Antibody variants against a Paracoccus C-type lysozyme inhibitor

The target is a C-type lysozyme inhibitor domain-containing protein from Paracoccus: MRIALPALLLCLPAMAAHAESKTFTRTYACPNDMAFQAAFINAGDESFAVVTSDGHLVPLTIAVSGSGARYVSADGAVELWTKGPAATLGVRGENGDVMQTEECREMEPGTLPG

The starting antibody Fv, with heavy (HC) and light (LC) chains each numbered sequentially: VH: QVQLQESGPGLVKPSETLSLTCTVSNFPLLGISVHWVRQAPGKGLEWLGVIRSFGKPTYNTPFTSRLTISVDTSKNQFSLKLSSVTAADTAVYYCARAFSFPLWHWGQGTLVTVSS VL: EIVLTQSPDFQSVTPKEKVTITCRASQSVSNRLHWYQQKPDQSPKLLIKHASTLASGIPSRFSGSGSGTDFTLTINSLEAEDAATYYCQQDLNYPSTFGQGTKLEIK

Here is the predicted structure of the unmutated complex.
């Protein structure tokens, strides 16, 4: 006696609807022996980034920019600006003090700095 | 609120260990390093070493046997220990933050006097 | 280690004059040379980074120039508030080093 329900459970429809989502990672090398990584998530009209350095992870949302792509954390304390292979990472304190990297450059995939 | 603040005892006896902390508040730790710099009274600035949020410290060469720089990221605290101190170690001790260099923001400094 | 020698050690200056401070490195540091200002009883403050880039919030009367071994900090029209000690720092090689300082006083 054969069971006639083999293929119906394999048709999962909702997963194919997200084929437009794109995710990728970049490693950026910065002057002065600094580096960081970013994961980029593009899902329809929404774009996000997650930046990591030294084990810290910060999620960012795309924001308005005049050139390139600009990503900002929810509290405004972390900013990633990208243009082509170049990126700049910035951090801001509650009193408005800022630090930012010089221009960082994309590394080959899988390459580790230093 | 103060963004970087050094703290520790102001007086240390010769041959003992000088111990300081630097608390980094209201600022993201992402990608930052903390440097220690000291200034003897009436003298110039002397770079002691650096540590990132995760990683091993780098020390100025004369201090490699006496100096320990460490971090406790759960408390946003960076620590300096200098063993076997003498009067020559009397100075104002600063912590400063950067991505690597230059030193963008400095604490107010704390005077440590080495005296009997 | 890389030695930075500043000149002069001390200078008494009149307001509104142009002031020039030099920093000479014992070997090339490329543009990895920074300037700090330290007013009496205060912490140092970043003034110029990478030889010539003004730090945020620094007045435009300050400028820096040079590369390699010879660097210059210029104050184009001295203000009374500029009385301070100025230090250069290199970061090309560990250990990072500072110049001995240049103290400016107002006449």

All structures and binding outcomes here are computed, not measured.

Step 1. What does HC A98R do? Result: it is strongly disfavored by the calculation, so the starting design remains the current lead. The alanine, in CDR-H3, only grazes target M99, and with arginine there is no reliable model of the complex. A long, charged side chain may not fit here.

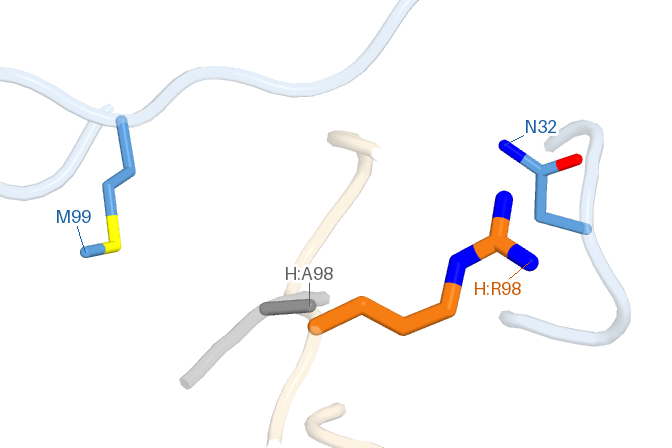
HC A98R near target N32 and M99, with the old side chain gray, the new one orange and target residues blue. Each close-up shows one of several predicted models, with close polar atoms joined by dashes; the text follows the consensus of the predictions, so the two can differ.

Step 2. How about HC A98M? Result: this is a far poorer predicted binder and is dropped. Methionine is uncharged, yet the antibody again cannot be placed with confidence. Size therefore seems a likelier problem than charge alone at this spot beside target M99.

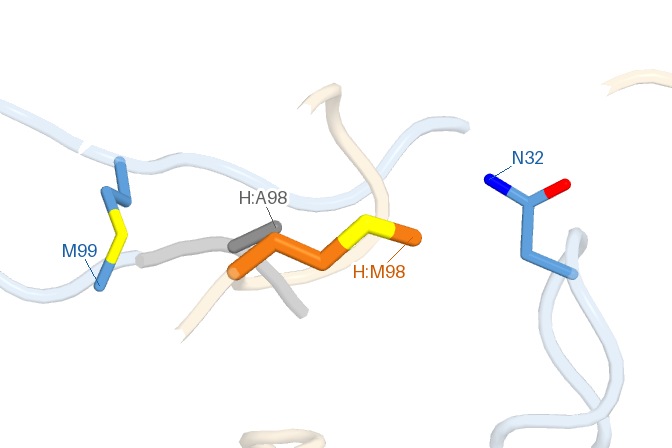
HC A98M near target N32 and M99.

Step 3. What happens with HC F54S? Result: it outperforms the start in silico and becomes the current lead. In CDR-H2, the phenylalanine lies against target D54 and H56, while serine meets only D54. Some contacts disappear elsewhere, including the backbone hydrogen bond from HC N26 to target E94. Even so, a polar side chain may suit the acidic neighbor better than an aromatic ring.

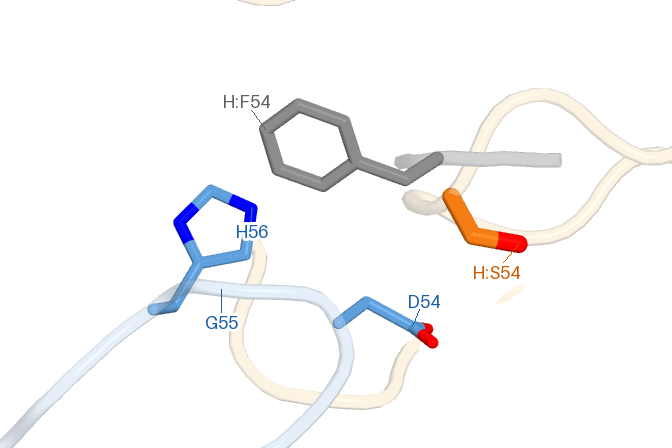
HC F54S with target D54, G55 and H56.

Step 4. How does LC R32I fare? Result: the calculation favors it, and it is carried forward. This CDR-L1 arginine hydrogen-bonds to target N32, whereas isoleucine just brushes target P31. HC S100 also lets go of target N32, while HC N26 trades packing against target E94 for contact with G93 and hydrogen bonds to the E94 backbone. The benefit may thus be indirect.

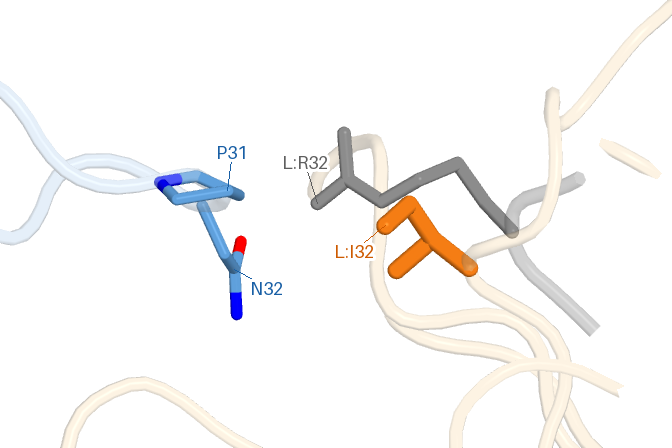
LC R32I with target P31 and N32.

Step 5. What is the effect of HC F101N? Result: predicted binding is about the same, and the current lead stays. The CDR-H3 phenylalanine rests against target P31 and N32, which asparagine hardly reaches. The ring's packing on this loop appears to bring little net benefit.

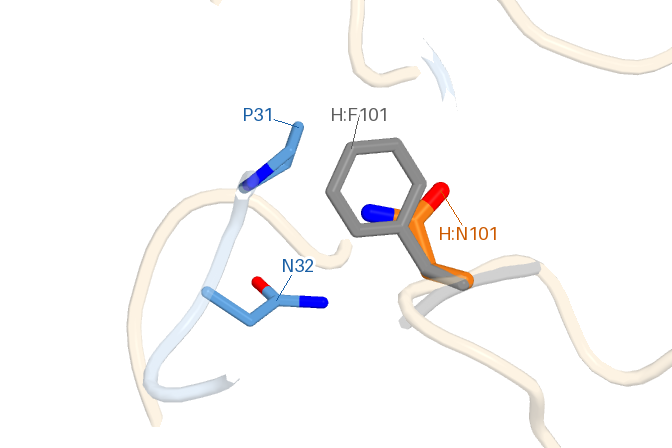
HC F101N beside target P31 and N32.

Step 6. What about HC K56P? Result: it underperforms in silico and is set aside. Neither residue at this CDR-H2 position keeps in contact with the target. Elsewhere, target N32 gains a backbone hydrogen bond from HC S100 and loses that from LC D91. These contacts do not explain the decline, though proline might constrain the loop unfavorably.

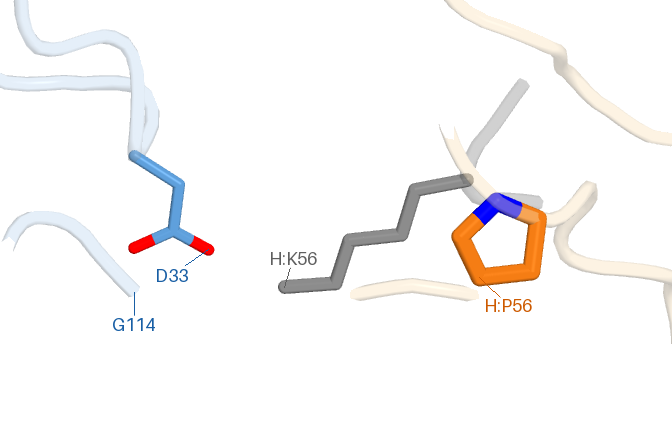
HC K56P, shown with target D33 and G114.

Step 7. How does HC S53K compare? Result: it is a much poorer predicted binder than the current lead and is not kept. The CDR-H2 serine hydrogen-bonds to target H56; lysine instead leans on target D54. HC N26 also loses contacts along target G93, E94 and N95. A short hydroxyl side chain seems more useful here than a positive charge, even beside an aspartate.

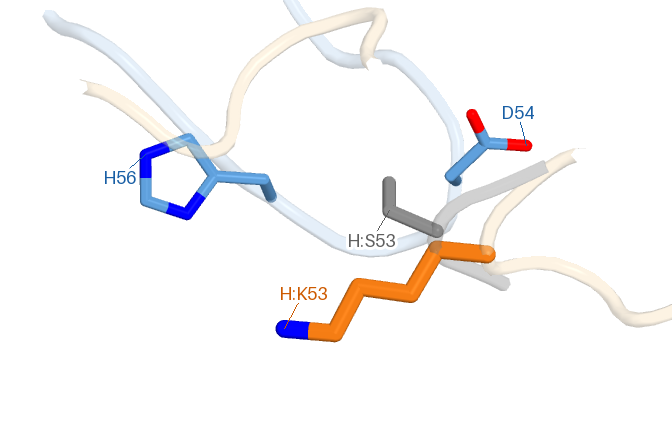
HC S53K with target D54 and H56.

Step 8. What does HC S54Y change? Result: the calculation heavily disfavors it, and serine stays. Tyrosine still touches target D54 but lacks the hydrogen bond that serine makes to it in the current lead. Packing is lost elsewhere too, including that of HC L30 against target H56. Together with step 3, this suggests that aromatic rings suit the position poorly.

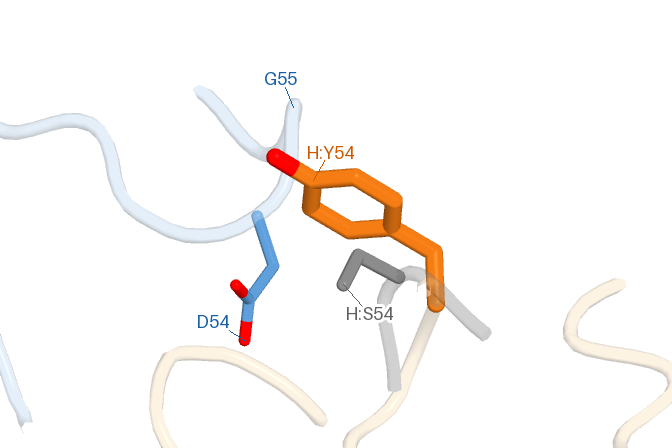
HC S54Y beside target D54 and G55.

Step 9. What comes of HC F101T? Result: the variant is a better predicted binder and takes over as the current lead. Threonine stays against target N32 and gives up P31, while LC H50 loses a hydrogen bond to target E102. Since asparagine made little difference, removing the ring is probably not the whole explanation. Threonine's compact, branched shape may fit this loop better.

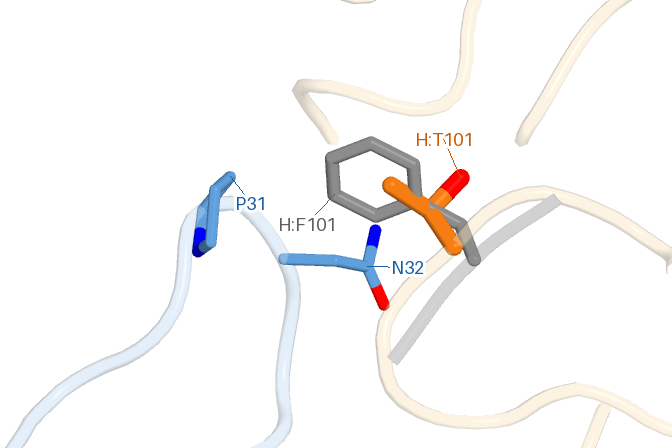
HC F101T with target P31 and N32.

Step 10. How does the pair HC S100Y/W104D do? Result: it underperforms by a wide margin in silico, and neither edit is kept. In the current lead, these CDR-H3 residues sit against target M34 and M99, respectively; the variant has no dependable bound arrangement. Tyrosine could crowd its site, or aspartate could be a poor partner for methionine, but the effects cannot be separated.

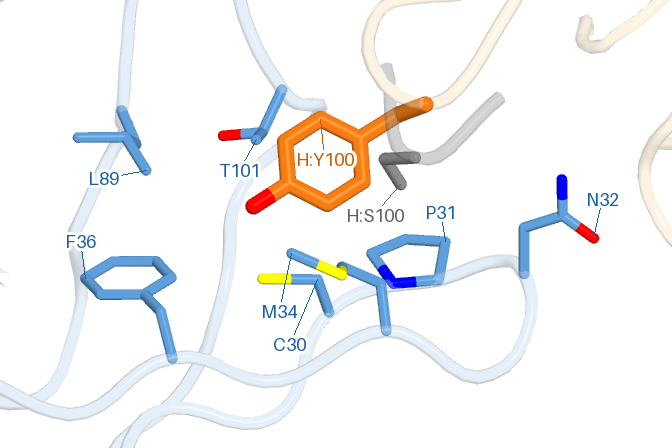
HC S100Y among target residues including P31, N32, M34 and L89.

Step 11. What happens with LC H50N? Result: it is roughly level with the current lead in silico and is not adopted. Both residues at this CDR-L2 position touch target E102. Asparagine adds a hydrogen bond to it, and LC K49 gains a salt bridge to the same glutamate. Such polar contacts may only repay the cost of displacing water.

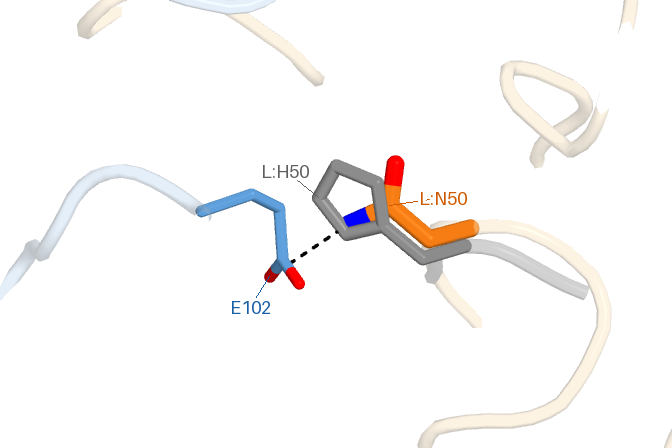
LC H50N next to target E102.

Step 12. What is the effect of LC Y94S? Result: the calculation has no clear preference, so tyrosine remains. From CDR-L3, it packs against and hydrogen-bonds to target N32 and D33, while serine makes no lasting contact. Those interactions look substantial but appear dispensable.

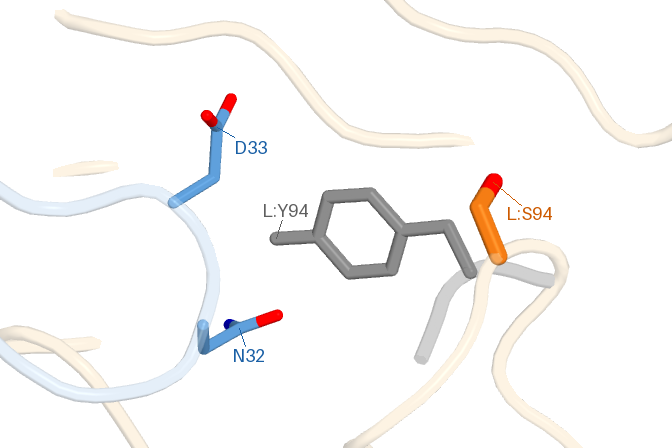
LC Y94S with target N32 and D33.

Step 13. How does HC S53T/S54K fare? Result: the pair is favored by the calculation, and both edits join the current lead. Threonine preserves the hydrogen bond to target H56 and adds packing against it, plausibly through its extra methyl group. Lysine lies against target D54 without serine's hydrogen bond, though its charge may suit the aspartate. HC R52 loses a hydrogen bond to the backbone of target D33. Neither edit can be credited alone.

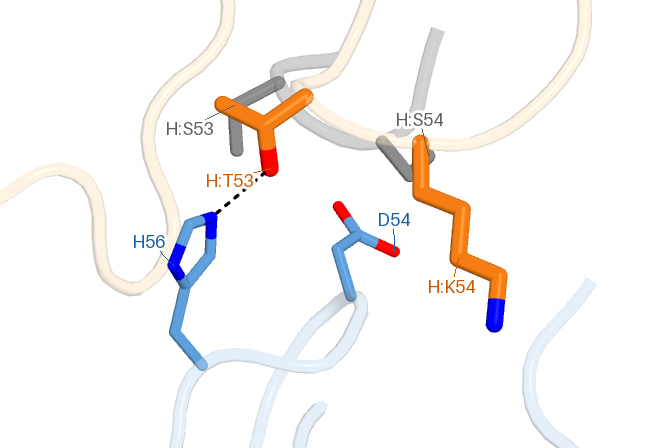
HC S53T/S54K with target D54 and H56.

Step 14. What about HC N26M/F99Y? Result: this is a far poorer predicted binder, and the current lead stands. HC N26, in CDR-H1, hydrogen-bonds to target E94 and N95. HC F99, in CDR-H3, nestles among target M34, L89, V91, M99, Q100 and T101. The variant yields no trustworthy complex. Methionine lacks asparagine's polar amide, and tyrosine brings a hydroxyl to a largely nonpolar site, so either or both could be responsible.

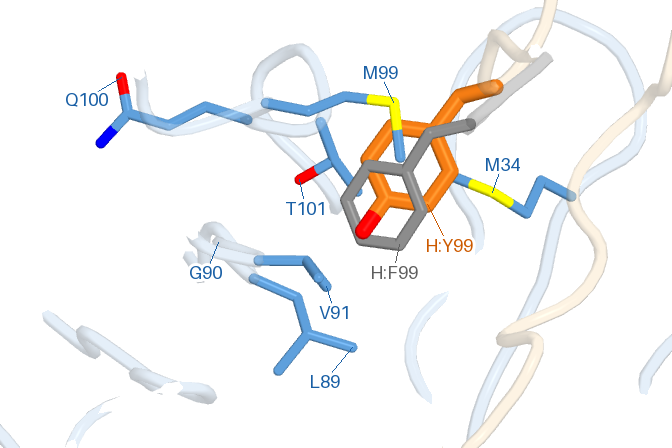
HC F99Y among target residues including M34, L89, V91 and M99.

Step 15. What does HC L30G do? Result: it falls far short of the current lead in silico and is dropped. The CDR-H1 leucine covers target V51, T52, S53, H56 and V78, whereas glycine only skims target S53, D54 and H56. The antibody shifts: HC P28 and L29 pick up contacts with target valines, while HC Q3 and N26 lose hydrogen bonds. The leucine probably acts as a hydrophobic anchor that its neighbors cannot replace.

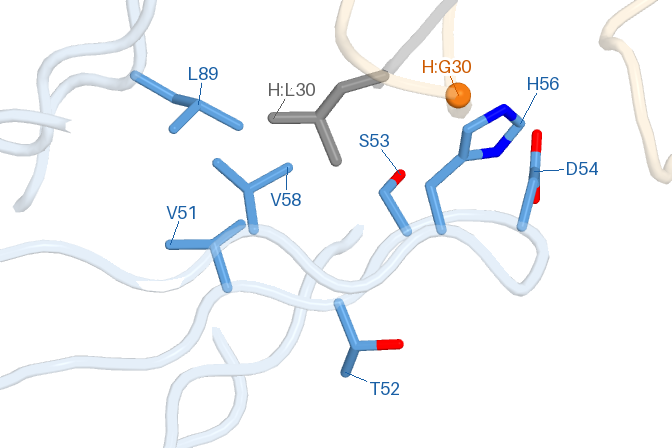
HC L30G with target residues including V51, T52, S53 and H56.

The best design overall comes from step 13. It carries HC S53T/F54K/F101T and LC R32I relative to the start, and is a far better predicted binder with a confidently modelled interface.

Its sequence: VH: QVQLQESGPGLVKPSETLSLTCTVSNFPLLGISVHWVRQAPGKGLEWLGVIRTKGKPTYNTPFTSRLTISVDTSKNQFSLKLSSVTAADTAVYYCARAFSTPLWHWGQGTLVTVSS VL: EIVLTQSPDFQSVTPKEKVTITCRASQSVSNILHWYQQKPDQSPKLLIKHASTLASGIPSRFSGSGSGTDFTLTINSLEAEDAATYYCQQDLNYPSTFGQGTKLEIK

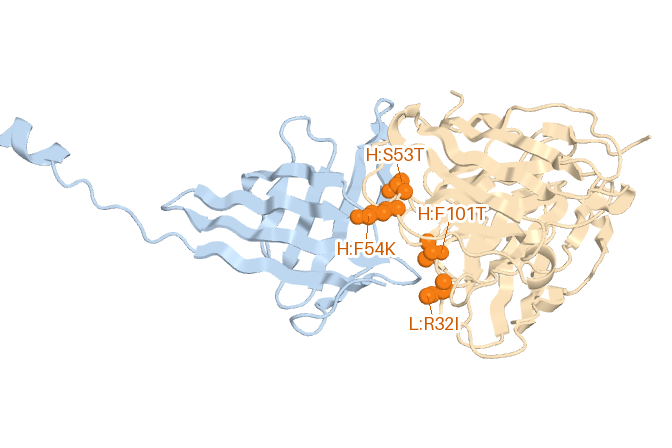
The whole final complex, with the target pale blue, the binder pale orange and side chains that differ from the start as orange spheres.

What does this target want from a binder? The predictions favor hydrophobic heavy-chain residues laid against its strands: HC L30 on the patch around target V51 and V78, HC F27 along target V91 to M99, HC F99 among target M34, L89 and V91, and HC W104 on target M99. Of these, only HC L30 is tested alone. Polar contacts accompany them, with HC N26 hydrogen-bonding to target E94 and N95, and HC R52 forming salt bridges with target D33 and D54.

Near target D54 and H56, the calculation prefers a small hydroxyl side chain at HC 53 and a polar, nonaromatic one at HC 54, either serine or, alongside HC T53, lysine. Facing target P31 and N32, it favors threonine at HC 101 and isoleucine at LC 32. LC 50 and LC 94 tolerate the edits tried.

The predictions argue against long side chains at HC 98, aromatic rings at HC 54, lysine at HC 53, proline at HC 56 and stripping the side chain from HC 30, as well as the pairs HC S100Y/W104D and HC N26M/F99Y.